Q: The target is a thioesterase family protein from Periweissella, possibly just one domain of it.

Target sequence: MIAIGTQNKLSLTVTLADTAVTFKSGSLPVLATPRLIALCEEAACQLIESTLENQQTTVGTLINVQHLAASPIGQTVTVTCTLIAHKDRKFQFAIEAIDAQQVVAQGYHERVLVDADKFMKKISDK

Starting minibinder: GQAHAADEEEFFENFLERLREIFREVIRERRRNGDDDDDEEDERAFERILERFRRRWYERRRAFQ

Folding the sequences together gives this model.
């Protein structure tokens, strides 16, 4: 059983490939919000990975993150993901991202545990 | 636009309040299902999470004053 308060951290040093201009989510060479969101999801996945049995995975069902500051190419952004609630198959996380200067983002994320094969079969049989 | 220091604090406090609402809903669901044996321990753990978030946030702002 994973405890409330368990954390994982991931860092990303921004490259051109990570920027809004490259993601087509903006025109500036700064960390794209969707790229930051992907880092948040990755941190959450890693945090609960040890609780998963064979064939289990999780799917993201809600991401609500405020992107508060821009991070230029070369800046390192660190996401901290904290488990704040777990009931049945649902995991709920607090998200915080920082760089050397400031808080870059904060928010909340939900994931649901599923059986990978059953989930994919249900989608494919439609 | 640039965020004013008071605006940043408001965003942070709103973030904490949202986390409280999420946690309260989990506790309400556990009580409805009769599965509340660990509620007191989890409530204490949750309060420690919020305290840690506040401490880090305000320490970080002071470091950049």

How does the binder sit?

A: Structures and outcomes here all come from computational prediction, not measurement. Two binder helices lie across the target's strands. On helix 1, F15 rests on target Q106 and G107, L19 on I84 and A94, and V26 on A85. On helix 2, F46 and I49 also meet target I84, F53 covers A94, and R60 reaches I98. Every edit is made to the binder, on the baseline, meaning the best design so far.

Q: Do L to K at position 19 and F to L at position 53 leave affinity intact?

A: No, predicted affinity drops sharply. Both original residues touch target A94, and the variant has no reliable pose. Burying a lysine beside that nonpolar surface is probably costly, though the smaller leucine may contribute.

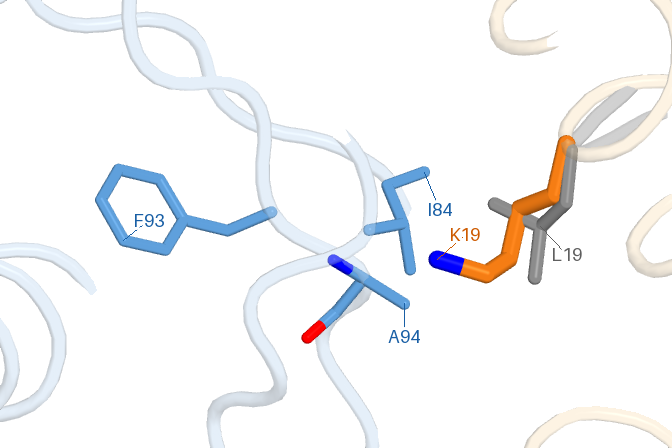
L to K at position 19, laid onto the earlier pose near target I84, F93 and A94, with the old side chain gray, the new one orange and target residues blue. In every panel, a dashed line is a polar contact in that particular model; some don't hold up in repeat predictions, and the text doesn't count them.

Q: Rate D to V at position 42 with W to L at position 57 for affinity.

A: Strongly negative, most likely. In the baseline, D42 leans on target I4 and W57 grazes V103. The variant's placement is uncertain, which these modest contacts hardly explain.

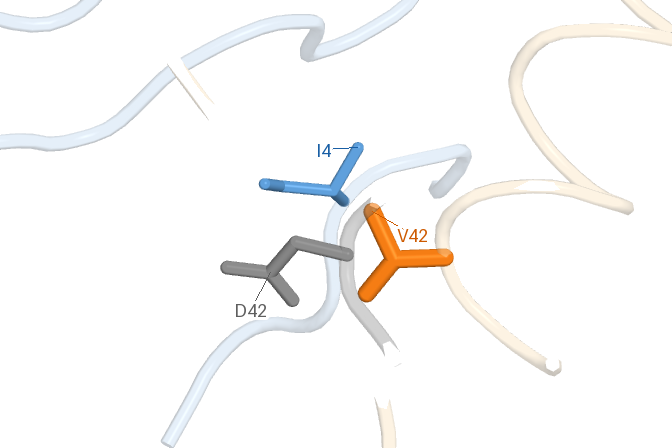
D to V at position 42, beside target I4.

Q: Summarise the consequence of F to H at position 11 with F to L at position 64.

A: Reduced binding is predicted. F11 skims target Q66 and Q106, while F64 rests on Q101. Trading these rings for a polar ring and a smaller chain may weaken the edges of the interface, but no dependable pose shows how.

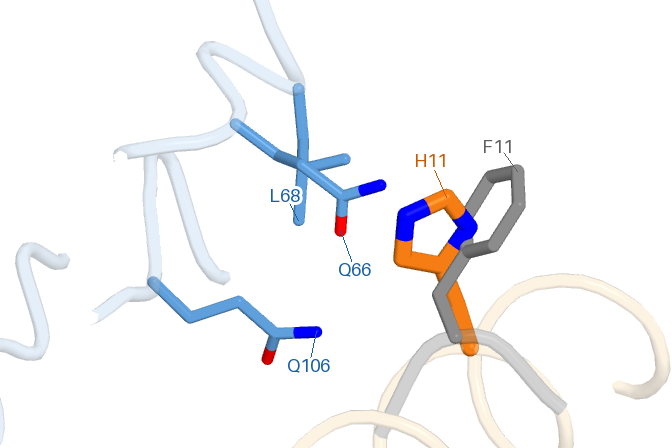
F to H at position 11, near target Q66, L68 and Q106.

Q: Would R to Q at position 18 with R to L at position 56 bind less well than the baseline?

A: Yes, less well by prediction, and without a clear pose. R18 only brushes target N64, and R56 brushes E96 and I98. Losing positive charge near the acidic E96 is one possible cause.

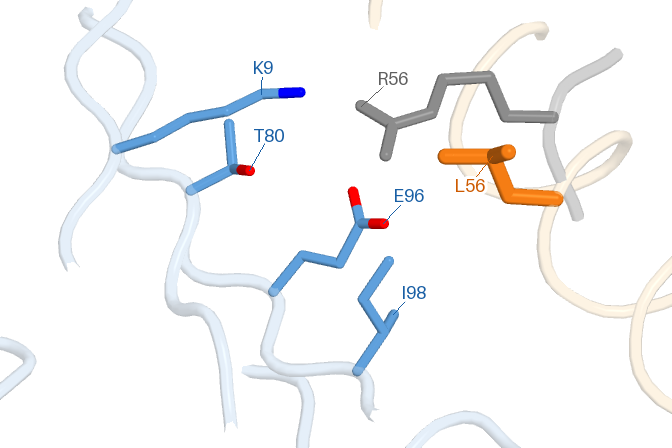
R to L at position 56, near target K9, T80, E96 and I98.

Q: Are G to S at position 1, Q to F at position 2 and R to F at position 18 likely to hurt?

A: No, they are predicted to help, and this becomes the baseline. Positions 1 and 2 make no lasting target contact before or after. Position 18 goes from brushing target N64 to lying against Y108, so aromatic packing is a plausible source of the gain. It comes despite L19 leaving target I84 and I22 leaving Q92.

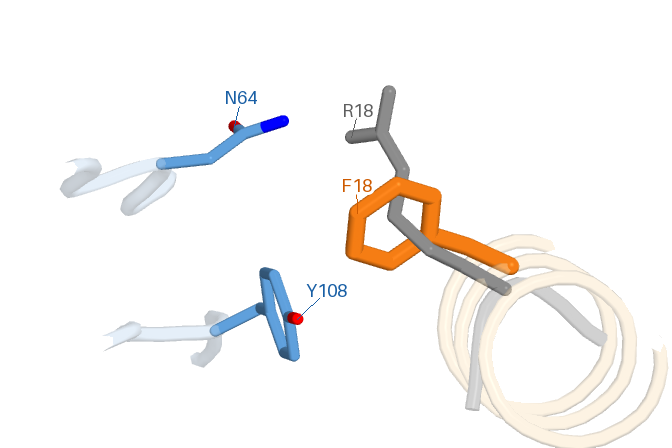
R to F at position 18, with target N64 and Y108.

Q: What are F to S at position 18, A to W at position 45 and F to D at position 53 likely to do?

A: Likely diminish binding greatly, leaving no settled pose. Serine gives up the ring against target Y108, tryptophan may crowd I4, and aspartate replaces packing on A94 and E96 with a charge that E96 could repel. Any of these could be responsible.

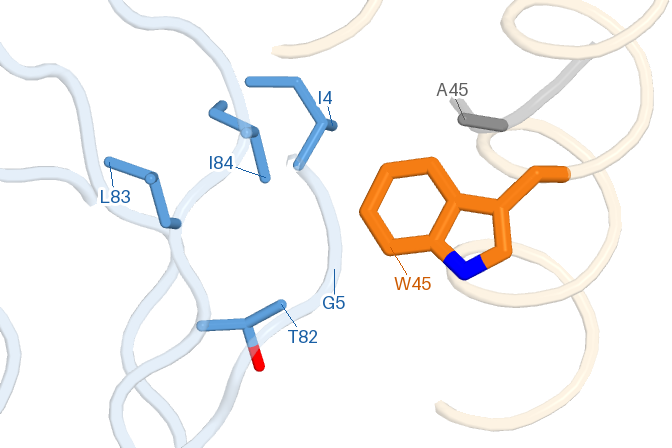
A to W at position 45, near target I4, G5, T82, L83 and I84.

Q: Does affinity survive R to M at position 56 with R to T at position 60?

A: No, computed affinity falls steeply and the pose becomes uncertain. In this baseline, R56 forms a salt bridge with target E96. R60 lies along target I98 and Q102 and hydrogen bonds to the D99 backbone. Methionine lacks the charge and threonine the reach, which may explain the loss.

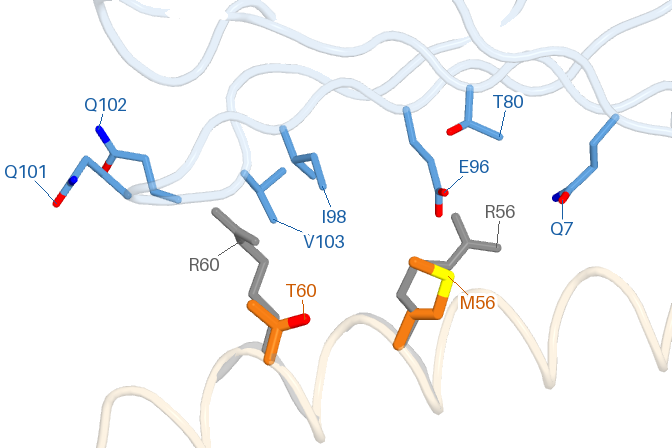
R to T at position 60 and R to M at position 56, laid onto the earlier pose near target E96, I98 and Q102.

Q: How would you rate F to A at position 11 with F to L at position 18?

A: Negative for affinity, most likely. Position 11 keeps its hydrogen bond to target Q106, which uses the binder's backbone. L18, however, loses target Y108 and merely grazes N64. That suggests a ring suits position 18 better, although the two edits are not separated.

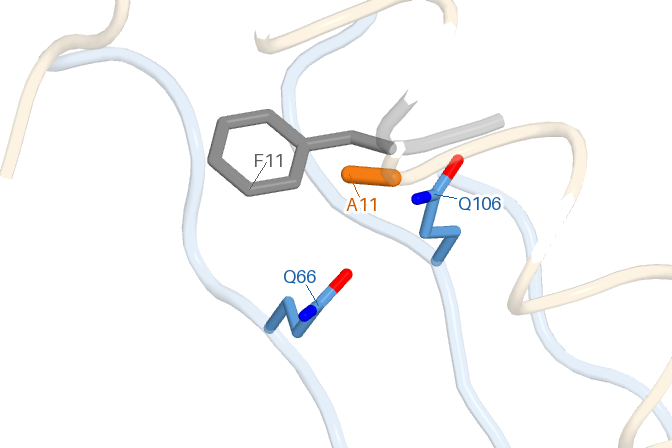
F to A at position 11, near target Q66 and Q106.

Q: Sum up F to L at position 15, R to F at position 30 and F to L at position 64.

A: Much reduced binding is expected, with no trustworthy pose. The baseline's F15 covers target Q106 and G107, R30 lies along K87, and F64 meets Q101. Glycine leaves a flat patch that a ring may cover better than leucine, but the blame could lie with any edit.

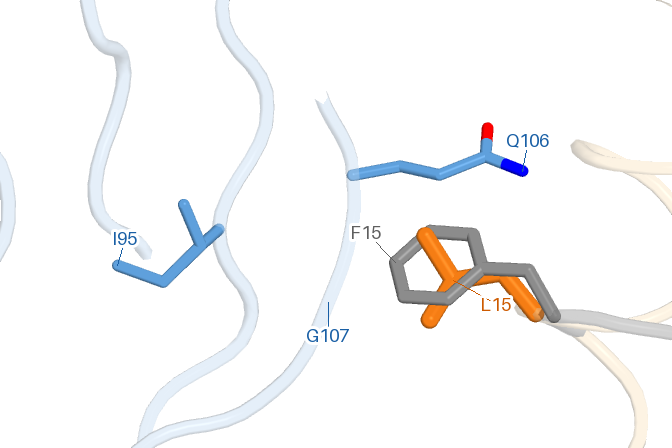
F to L at position 15, near target I95, Q106 and G107.

Q: Would F to H at position 23, V to I at position 26 and R to M at position 30 weaken binding?

A: Yes, greatly, by prediction. F23 grazes target I84, V26 sits on A85, and R30 meets K87. The variant finds no convincing placement. Extra bulk against A85 or added polarity near I84 might disturb this end of helix 1.

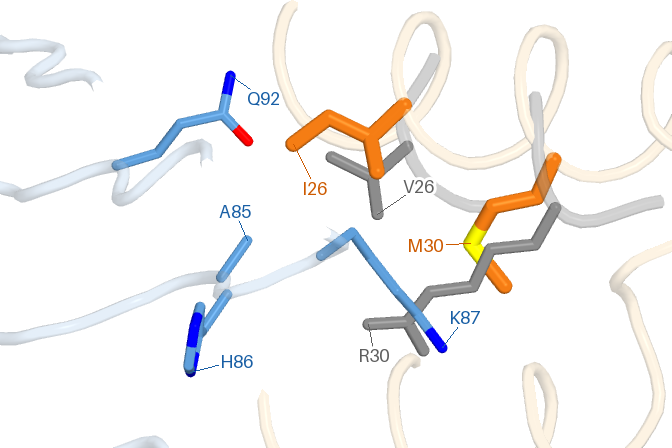
V to I at position 26 and R to M at position 30, near target A85, H86, K87 and Q92.

Q: Are F to H at position 18, F to Y at position 46 and I to L at position 49 likely to hurt?

A: Yes, they likely hurt badly, and the pose is unresolved. F18 contacts target Y108, F46 contacts I84, and I49 fits among I4, G5, T82 and I84. These edits look conservative, but a more polar ring, a buried hydroxyl or shifted branching could each spoil close packing.

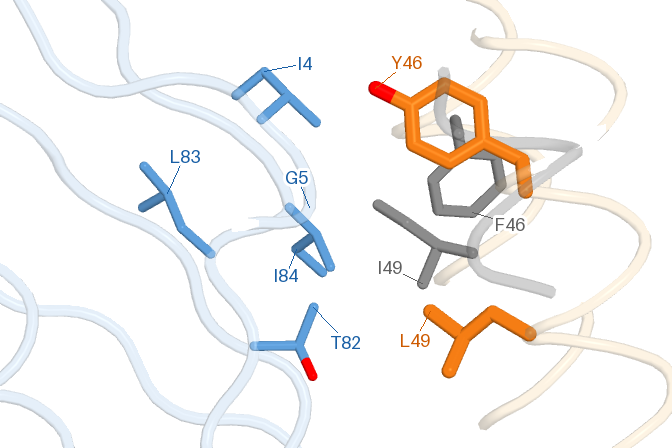
I to L at position 49 and F to Y at position 46, near target I4, G5, T82 and I84.

Q: What are L to M at position 19 and R to W at position 56 likely to do?

A: Likely cut binding severely, with no firm pose. L19 sits against target A94 and Y108, and R56 pairs with E96. Methionine stays nonpolar, whereas tryptophan adds bulk and cannot form the salt bridge, making it the more obvious suspect.

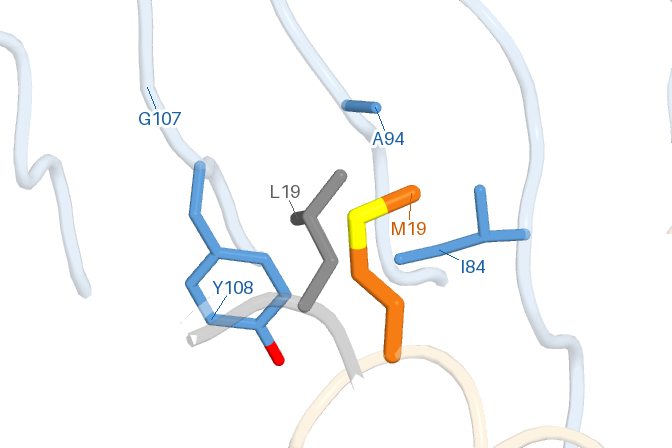
L to M at position 19, near target I84, A94, G107 and Y108.

Q: Do F to R at position 11 and F to M at position 53 leave affinity intact?

A: Predicted affinity actually rises greatly, and both carry into the new baseline. Position 11 trades its backbone bond to target Q106 for packing on Q66 and L68. M53 keeps target E96 but leaves A94, and binder D42 loses I4. Arginine's reach and methionine's flexibility may fit this surface better, though neither edit is assessed alone.

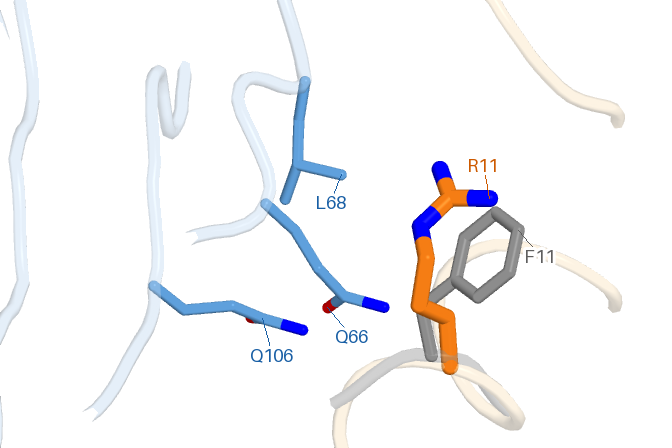
F to R at position 11, with target Q66, L68 and Q106.

Q: Rate F to E at position 2 with L to M at position 19.

A: Negative for affinity, most likely. M19 touches target A94 and Y108 just as leucine does, and position 2 stays clear of the target, so the contacts leave the decline unexplained.

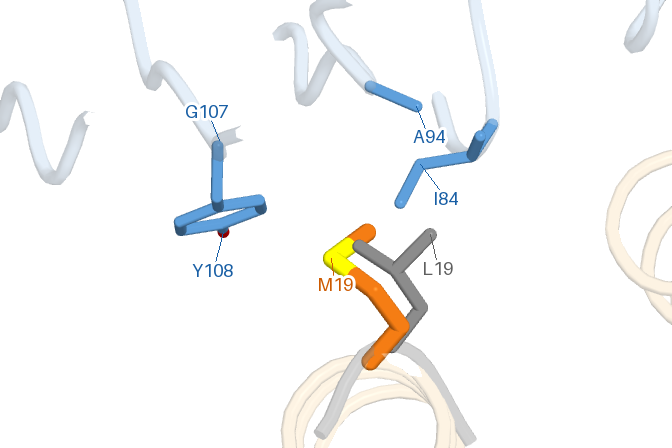
L to M at position 19, beside target A94 and Y108.

Q: Summarise F to E at position 15, I to A at position 49 and R to E at position 52.

A: Reduced binding is predicted, in a different pose. E15 leaves target Q106 and G107 and hydrogen bonds to Q7, but sits near the like charge of E96. A49 only skims target I4 and G5, losing T82 and I84, while E52 lacks arginine's bond to Q7. Lost packing and charge repulsion probably both matter.

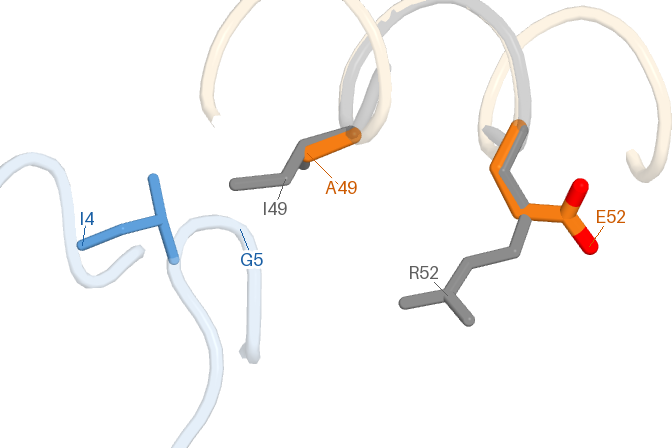
I to A at position 49 and R to E at position 52, with the old binder laid onto the new pose near target I4 and G5.

Q: Would V to T at position 26 with I to V at position 49 bind less well than the baseline?

A: No, it is predicted to bind better and becomes the baseline. Threonine, shaped much like valine, stays on target A85 and adds a hydrogen bond to Q92. V49 retains only target T82, yet binder L19, E29 and D42 regain I84, K87 and I4 respectively. The new bond and the shorter side chain may together help the helices settle.

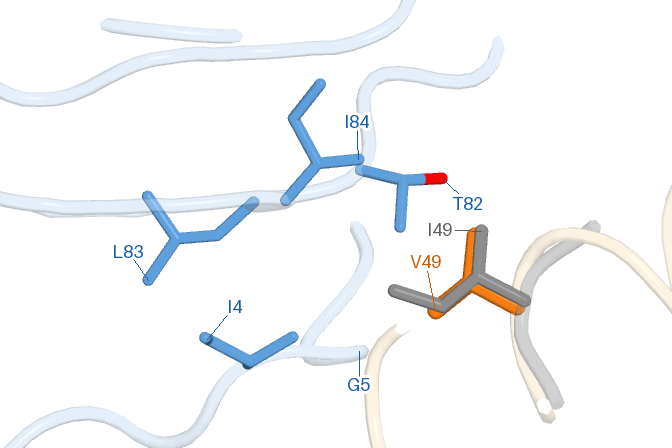
I to V at position 49, near target I4, G5, T82 and I84.

Q: Are E to L at position 8, E to A at position 40 and F to A at position 64 likely to hurt?

A: No, predicted binding stays about the same, and the baseline is kept. Positions 8 and 40 have no stable target contact either way. A64 gives up the packing on target Q101 and Q102, suggesting that this contact is dispensable here.

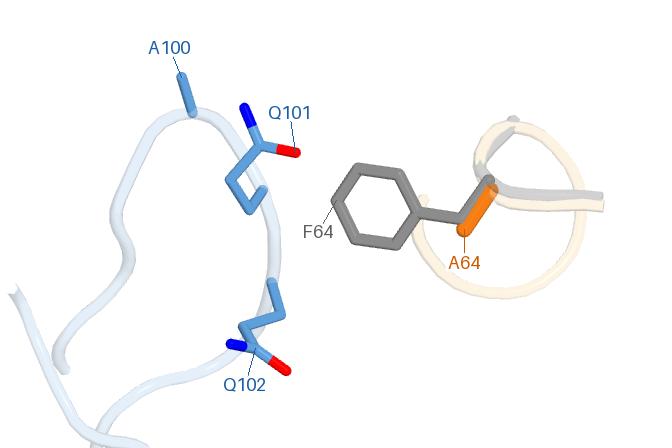
F to A at position 64, near target A100, Q101 and Q102.

Q: Which design is best overall?

A: The one that adds T26 and V49 to the earlier S1, F2, F18, R11 and M53. It is predicted to bind far better than the start, with a confidently modelled interface.

Final sequence: SFAHAADEEERFENFLEFLREIFRETIRERRRNGDDDDDEEDERAFERVLERMRRRWYERRRAFQ

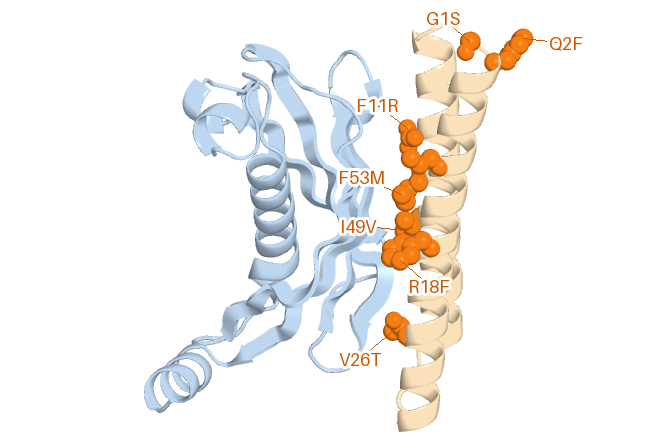
The final complex, with the target pale blue, the binder pale orange and side chains that differ from the start as orange spheres.

Q: What does this target want from a binder?

A: The predictions favor a nonpolar core, with binder F15 over target Q106 and G107, F18 against Y108, L19 on I84, A94 and Y108, and F46 on I84. Compact A45 and V49 meet target I4 and T82, and flexible M53 lies on E96.

Around that core, they favor polar residues that can also pack: R11 on target Q66 and L68, T26 bonding to Q92, and R30 bonding to the H86 backbone. Binder R56 and R60 seem worth keeping, since every variant replacing either is predicted to lose ground, although R56 ends up near the like charge of target K9. Position 64 appears tolerant.

The predictions disfavor charge in the core, acidic residues near target E96, extra bulk at binder positions 26 and 45, and small or polar replacements for F15 and F18. Because every variant combines edits, each preference for a single position remains an inference.